The starting design is an antibody Fv that lies across helices of a DUF86 domain-containing protein from Archaea.

Target sequence: MGLEIIDKLEMLEEYINNLRELQQHSLEELANDYVLRGAVERYMQVSLECMLDIGEMIISMERIKRPDAYKEIFRTLGENGILPEAFARKLEPAAGFRNVLVHMYAKVDLERLYDNLQKGVEDMELYLEYIARYLAGKED

Starting design: VH: EVQLVESGAEVKKPGSSVKVSCKASGYTFLMASTHWVRQAPGQGLEWMGGIILHRGTTYYAQKFQGRVTITADESTSTAYMELSSLRSEDTAVYYCARQLVPAPAEFDVWGQGTTVTVSS VL: QSALTQPASVSGSLGQSVTISCTGTSSNIGGYGRVSWYQQHPGKAPNLMIYEHIRPSGVSNRFSGSKSGNTASLTISGLQAEDEADYYCSSEAGKNIYVFGGGTKLTVL

Computed backbone of the complex, before any changes:
């Protein structure tokens, strides 16, 4: 079992907990506080990156063929039974949103950011749970 | 099959200590926390503490701080809970429970429970 | 006295629905605390029924959970005789710190 994956899972859990605290703010607060907005953007970005990194690590560990595109990581996990396929498909748009967040000249739509914050954290928690269950079921 | 199997029932005198074991099987022990929850006769569930194995970090309920020690042995996939300075109020069933780590705050697998009776 | 407040007992007839409440504070259910529900039959270990609103594999779809503010609720529809048991809520009350409710005895009439 790779301790590196466990460290990433802990990082993800901590990022998710920070996002849960940020969820307590309203759209209006997010609109009027650039520091709060920056925190939401940053923690959304690092959480999505962490999820993709964990997926890549598992693909490598299981010797599964790496997908051609980084955004196909969730689909690949679904196709190989690491995630439920329906859940993996639900996550596919998250890779695209991560690209929006890292794009230097793009402005993130505030309502889209808020909606992803309010609706996305539960999916991140479920991802963590599925990955943890998968890894715990692997005997080494 | 994911299982937690606890050590057998114990009868103890006040002032002594008890150490209950919890043997895990069917999963990667390192990937989980092990927690201890007790239940006095006719009473509710009471969380005592837990151990996050891969960090070696323990957490205790304030009520038990200083009397409870939770440890684990990865080589045998076994967690332990030791409660010292026993009183009659410590008569209870002691459960171990698994929480997948890092994961949601849920105890998804439980041991069968260990009855500890404290009497003079 | 429990950190989380549950009614001591509830009852319902076969086929009806019941809801069990679990009330905490902003330091647990109302804040960071994720809520779990456990069923316990006499002489048996607790069994996880609901985590937040997610039902573990193998748990009947008659069980559902919800949360609003400081209060979580477990709803059991289509009551069956086997649902007669004690029910406990649990919540995080800080990082890696947990609390339980006092328990609710469900009687099926």
């Amino acid at each position: 079992m790779g301790l590196e994956i466990i460290d990433k899972l802990e990082m993800l859990e901590e990022y998710i907990n920070n996002l849960r605290e940020l969820q307590q703010h309203s759209l209006e607060e997010l609109a009027n506080d650039y520091v709060l907005r920056g925190a939401v953007e940053r923690y959304m970005q690092v959480s999505l990156e962490c999820m993709l990194d964990i997926g890549e690590m598992i693909i490598s560990m299981e010797r599964i063929k790496r997908p051609d595109a980084y955004k196909e990581i969730f689909r690949t996990l679904g196709e190989n039974g690491i995630l439920p396929e329906a859940f993996a498909r639900k996550l596919e748009p998250a890779a695209g949103f991560r690209n929006v967040l890292v794009h230097m000249y793009a402005k993130v739509d505030l309502e889209r950011l808020y909606d992803n914050l309010q609706k996305g954290v539960e999916d991140m928690e479920l991802y963590l749970e599925y990955i943890a269950r998968y890894l715990a079921g692997k005997e080494d | 099959e994911v299982q937690l199997v606890e050590s057998g029932a114990e009868v103890k005198k006040p002032g002594s200590s008890v150490k209950v074991s919890c043997k895990a099987s069917g999963y990667t022990f390192l990937m989980a926390s092990t927690h201890w929850v007790r239940q006095a006769p006719g009473q509710g569930l009471e969380w005592m503490g837990g151990i996050i194995l891969h960090r070696g970090t323990t957490y205790y309920a304030q009520k038990f701080q200083g009397r409870v020690t939770i440890t684990a042995d990865e080589s045998t996939s076994t967690a332990y809970m030791e409660l010292s300075s026993l009183r009659s109020e410590d008569t209870a069933v002691y459960y171990c429970a698994r929480q997948l780590v890092p994961a949601p705050a849920e105890f998804d697998v439980w041991g069968q429970g260990t009855t500890v009776t404290v009497s003079s | 006295q429990s950190a989380l407040t549950q009614p001591a007992s509830v009852s319902g007839s076969l086929g009806q629905s019941v809801t069990i409440s679990c009330t905490g504070t902003s330091s647990n259910i109302g804040g960071y605390g994720r809520v779990s529900w456990y069923q316990q039959h006499p002489g048996k270990a607790p069994n996880l029924m609901i985590y937040e609103h997610i039902r573990p594999s193998g748990v009947s779809n008659r069980f559902s959970g919800s949360k609003s503010g400081n209060t979580a609720s477990l709803t059991i529809s289509g009551l069956q005789a086997e649902d007669e048991a004690d029910y406990y809520c649990s919540s995080e009350a800080g990082k890696n710190i947990y609390v339980f409710g006092g328990g609710t005895k469900l009687t099926v009439l």

Binder residues carry the prefix H: or L: for the heavy or light chain, target residues carry none, and numbering is sequential along each chain. All structures and outcomes here are computed, and none has been confirmed by experiment.

The heavy chain sets H:M31 against a nonpolar patch formed by I6, A132, L135 and A136. Nearby, H:H54 hydrogen-bonds to E10, and H:R55 forms salt bridges with D7 and E10. CDR-H3 places H:P102 among L9, E10, E13 and L128, and meets R133 with H:L100 and H:D108. The light chain reaches R20 through L:Y32 and L:R34, E122 through L:H53, and E14 through L:K95. Each variant is built on, and compared with, the best design so far, called the incumbent.

The first variant is H:H54R/L:R34W. The histidine in CDR-H2 touches I6 and bonds to E10, while the arginine in CDR-L1 rests against R20 despite their like charges. Predicted binding is far weaker. The binder can no longer be placed with confidence, so there are no new contacts to interpret. Both replacements are bulky and may crowd the interface, but neither can be singled out.

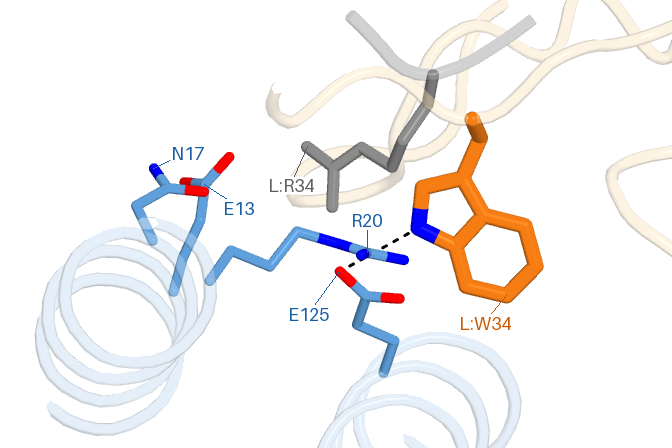
The L:R34W swap near E13, N17, R20 and E125, with the old side chain gray, the new one orange and target residues blue. In every panel, a dashed line is a polar contact in that particular model; the description keeps to bonds found in a majority of the models.

In H:T28I/H:P104Y, one swap removes a CDR-H1 threonine that hydrogen-bonds to the backbone of A136 and K138, and the other a CDR-H3 proline that touches E129. The variant scores about level with the incumbent, which stays. Isoleucine gives up the side-chain bonds but keeps a main-chain bond to A136 and lies against A136 and E139. Tyrosine meets E125. Elsewhere, L:I54 settles against L126 and H:R55 loses its bridge to D7, so gains and losses may cancel.

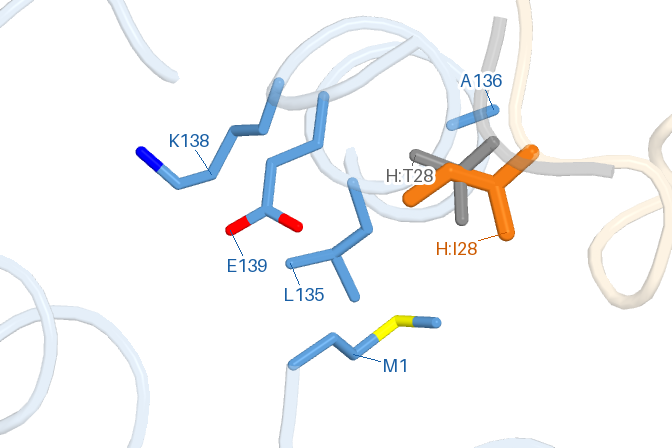
H:T28I beside M1, L135, A136, K138 and E139.

L:I54R alters a CDR-L2 isoleucine that only grazes E122 and L126. The swap is predicted to strengthen binding and is carried forward. Arginine forms a salt bridge with E122, and L:Y51 gains a hydrogen bond to E129. A long, positive side chain probably suits this acidic stretch of helix better than a short hydrocarbon one.

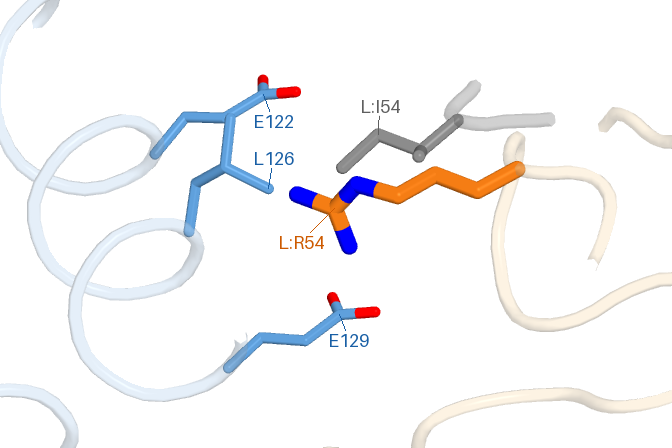
L:I54R with E122, L126 and E129.

H:H54V replaces the histidine that lies against I6 and E10 and hydrogen-bonds to the latter. This variant scores below the incumbent. Valine still touches I6 but has no polar group to offer E10, a likely cause of the decline. Although L:Y32 gains contact with N17, the heavy chain also loses contacts at H:T28, H:L30 and H:P104.

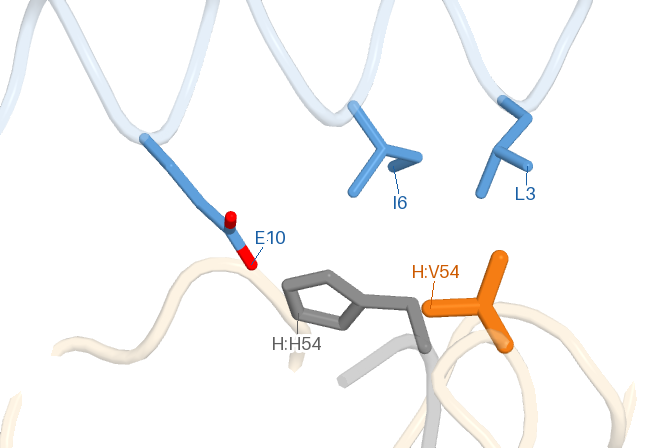
H:H54V next to L3, I6 and E10.

H:L100M exchanges the CDR-H3 leucine resting on R133 for another nonpolar residue of similar size. The swap is computed to be strongly unfavorable, and no reliable binding geometry emerges. The branched shape of leucine may matter for seating the loop, but there are no contacts to explain so large an effect.

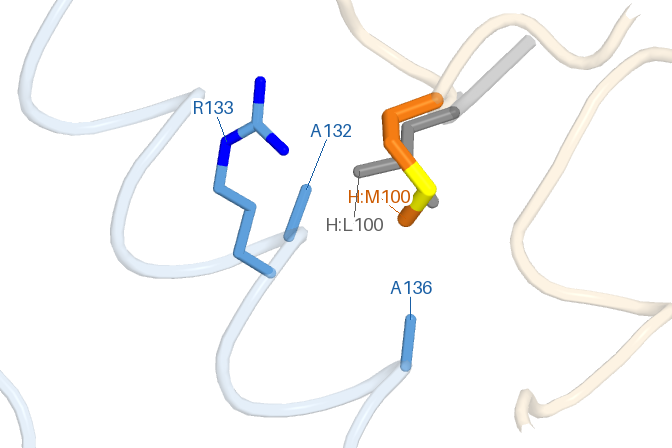
H:L100M alongside A132, R133 and A136.

H:P102H puts an imidazole ring in CDR-H3, where the incumbent's proline fits among L9, E13 and L128. Predicted binding is reduced. Histidine keeps those neighbors, adds E10 and hydrogen-bonds to E13, so the contacts alone do not account for the result. Housing a larger, polar group beside the target's leucines may cost more than the new bond returns.

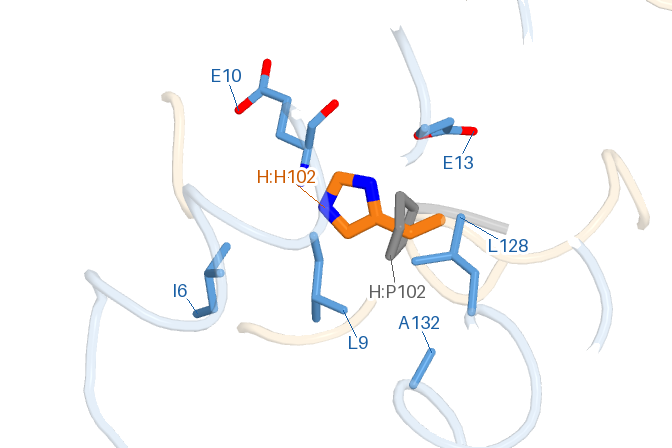
H:P102H among I6, L9, E10, E13, L128 and A132.

H:R98T/H:L100F changes two neighbors of R133: the arginine holds a like charge near it, and the leucine lies against it. The pair scores far below the incumbent, and its position on the target is uncertain. Any relief of charge repulsion is evidently not enough. Losing the leucine is a plausible cause, given the methionine variant, but the effect of H:R98T is not separated from it.

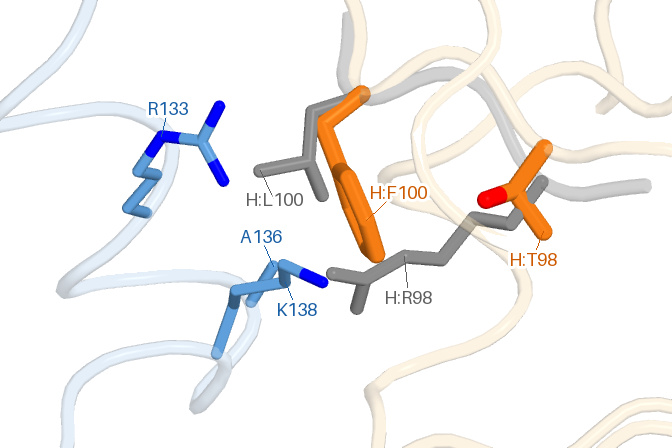
H:R98T/H:L100F near R133, A136 and K138.

H:H54L returns to the histidine that touches I6 and bonds to E10, with a longer hydrocarbon than valine. The swap is predicted to weaken binding. Leucine reaches L3 as well as I6, but the bond to E10 disappears and H:L30 parts from I6. Added nonpolar contact here seems a poor substitute for pairing with the glutamate.

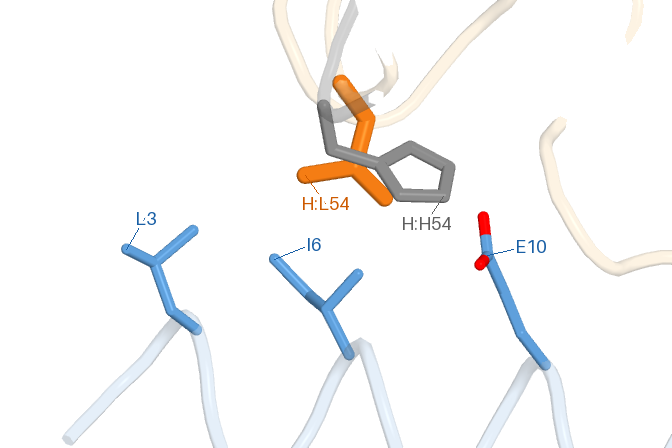
H:H54L with L3, I6 and E10.

H:H54S trades the same histidine, set against I6 and E10, for a small side chain bearing a hydroxyl. Predicted binding is essentially unchanged, and the incumbent keeps its histidine. Serine preserves both the I6 contact and the hydrogen bond to E10, while H:M31 picks up M1. Taken with valine and leucine, this suggests that the bond matters more than the size of the side chain.

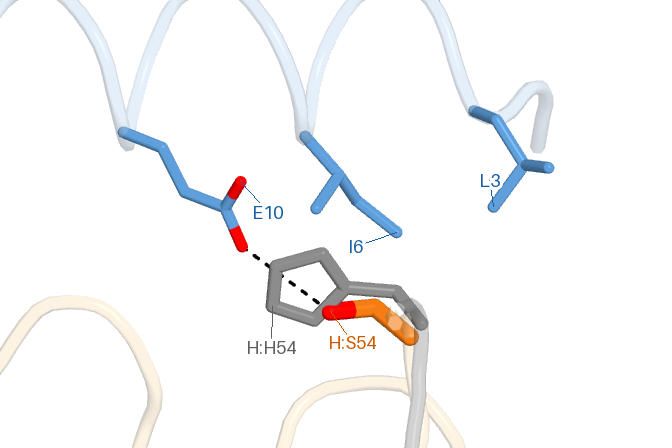
H:H54S facing L3, I6 and E10.

H:Y27L/H:P102L replaces a CDR-H1 tyrosine that leans on A136, together with the proline among L9, E13 and L128. Predicted binding is much weaker, and the modelled complex is too uncertain to read. Crowding at H:102 would agree with the histidine variant there, although loss of the tyrosine could equally be responsible.

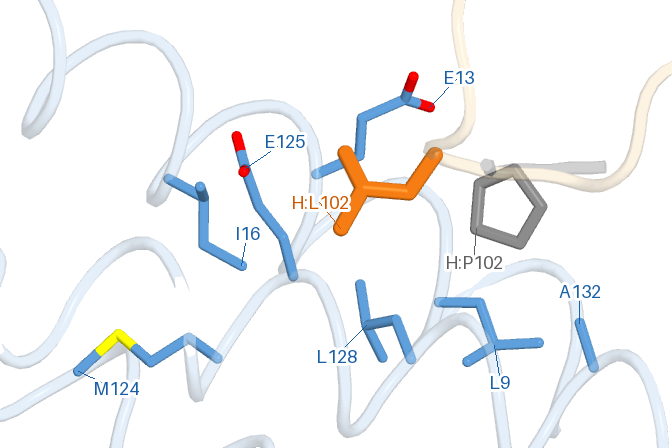
H:P102L surrounded by target residues including L9, E13, I16 and L128.

L:Y32N substitutes a small amide for a CDR-L1 tyrosine that, in the incumbent, lies over R20 and Q24. The variant scores far above the incumbent and takes its place. Asparagine hydrogen-bonds to R20, with main chain and side chain involved on both sides. This polar part of the helix appears to favor a compact hydrogen-bonding group over a broad aromatic ring.

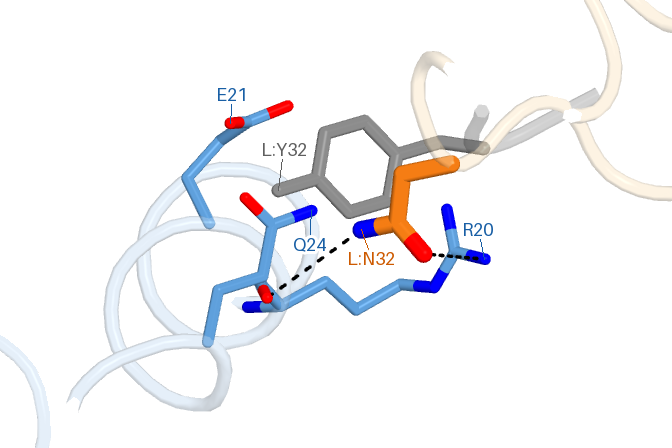
L:Y32N beside R20, E21 and Q24.

L:G31D/L:E52D alters two residues at the margin, a CDR-L1 glycine that skims E21 and a CDR-L2 glutamate in faint contact with R20. The pair is computed to be roughly neutral and is not kept. L:D31 only brushes Q24. L:D52 forms a salt bridge with R20 but approaches the like-charged E125, and L:N32 loses some of its hydrogen bonding to R20. The new bridge may simply offset those costs.

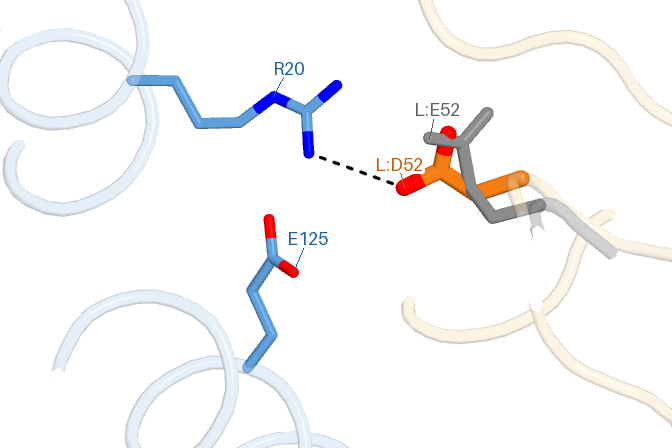
L:E52D with R20 and E125.

L:N32D turns the amide that bonds to R20 into a carboxylate of nearly the same shape. Predicted binding is sharply reduced. Aspartate might be expected to pair with the arginine, yet it loses those bonds and sits near the negative E21. L:R34 also leaves R20 and bridges to E13. Repulsion from E21 and the loss of the amide's hydrogen-bond donor are both likely contributors.

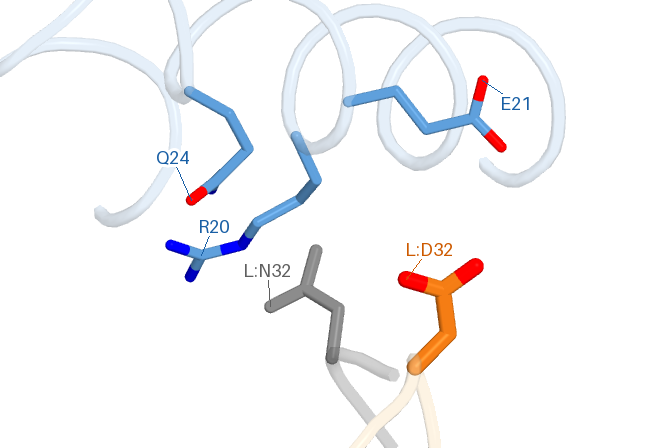
L:N32D next to R20, E21 and Q24.

L:K95Y replaces the CDR-L3 lysine that forms a salt bridge with E14. The result is a score far below the incumbent's. Tyrosine finds no consistent partner on the target, which suggests that the lost charge pair is an important support for this design.

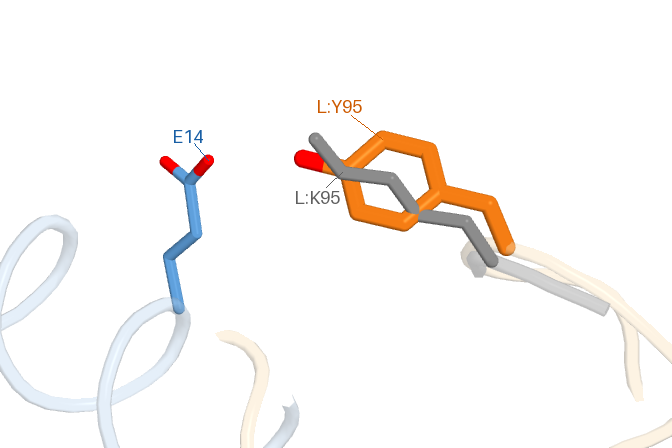
L:K95Y and the target's E14.

H:Y27H/L:R34P changes the tyrosine on A136 and an arginine that now bonds to N17, rests on R20 and bridges to E125. Together the swaps are computed to be highly unfavorable, leaving no trustworthy placement of the binder. Proline cannot reproduce the arginine's polar contacts and may distort CDR-L1. Still, neither position is ever changed alone, so their shares remain unknown.

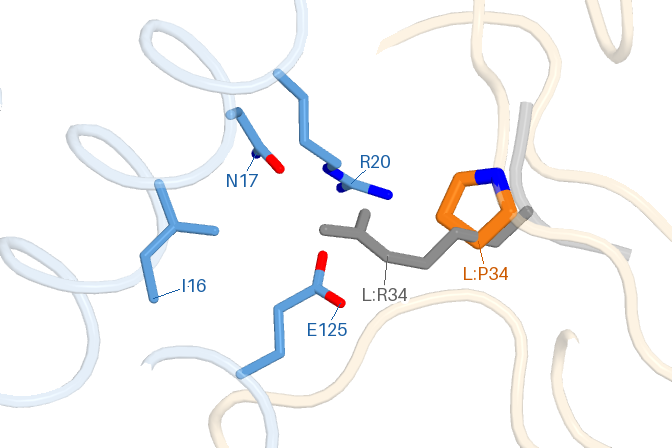
L:R34P near I16, N17, R20 and E125.

H:P102A/H:A103L edits adjacent residues of CDR-H3. The proline touches L9, E13 and L128, and the alanine bonds to E13 through its backbone. Predicted binding is improved, and both swaps are kept. H:A102 retains the proline's neighbors, while H:L103 gives up the backbone bond and lies against L128, E129 and A132. Elsewhere, H:V101 meets I6 and L:E52 bridges to R20, though L:E92 nears the like-charged E13 and H:R55 fits less closely against E10. Fuller nonpolar contact by the loop is a plausible reason for the gain, which belongs to the pair jointly.

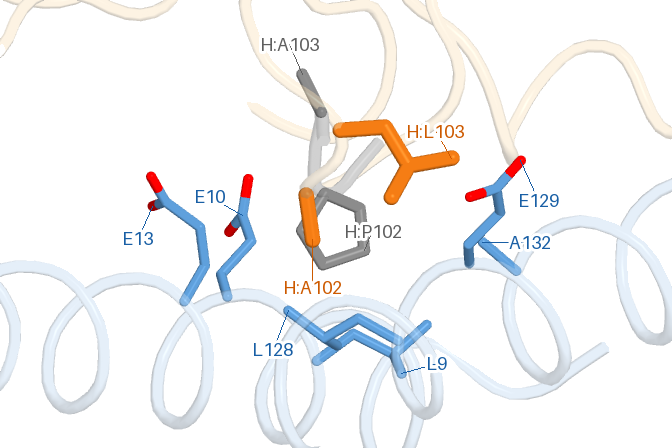
H:P102A/H:A103L among L9, E10, E13, L128, E129 and A132.

The best design overall is H:P102A/H:A103L/L:Y32N/L:I54R. It scores far above the starting design, and its interface is predicted with confidence.

Final design: VH: EVQLVESGAEVKKPGSSVKVSCKASGYTFLMASTHWVRQAPGQGLEWMGGIILHRGTTYYAQKFQGRVTITADESTSTAYMELSSLRSEDTAVYYCARQLVALPAEFDVWGQGTTVTVSS VL: QSALTQPASVSGSLGQSVTISCTGTSSNIGGNGRVSWYQQHPGKAPNLMIYEHRRPSGVSNRFSGSKSGNTASLTISGLQAEDEADYYCSSEAGKNIYVFGGGTKLTVL

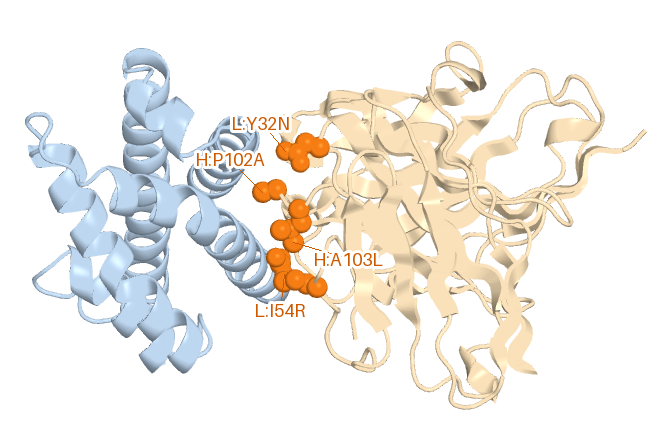
The whole final complex, with the target pale blue, the binder pale orange and the side chains that differ from the start as orange spheres.

The predictions favor a binder that covers the target's nonpolar surface at I6, L9, L128, A132 and A136 and meets the surrounding charges with well-placed polar groups. The heavy chain provides the cover, through H:Y27, H:T28, H:L30, H:M31 and CDR-H3. In that loop, the preferred arrangement is leucine at H:100 against R133, with a small residue at H:102 accompanied by leucine at H:103. H:54 is best served by a side chain that hydrogen-bonds to E10, as histidine and serine both do.

On the light chain, the predictions favor a neutral amide at L:32 for R20, and arginine at L:54 for the acidic helix, where it pairs first with E122 and, in the final design, with E129. Lysine at L:95 is preferred to tyrosine, although its bridge to E14 is not among the final contacts. L:R34 and H:Y27 also seem worth keeping, on the weaker evidence of paired swaps. The changes predicted to weaken binding, and so to be avoided, include a purely nonpolar side chain at H:54, added bulk at H:102, negative charge at L:32 beside E21, and even a conservative replacement of H:L100.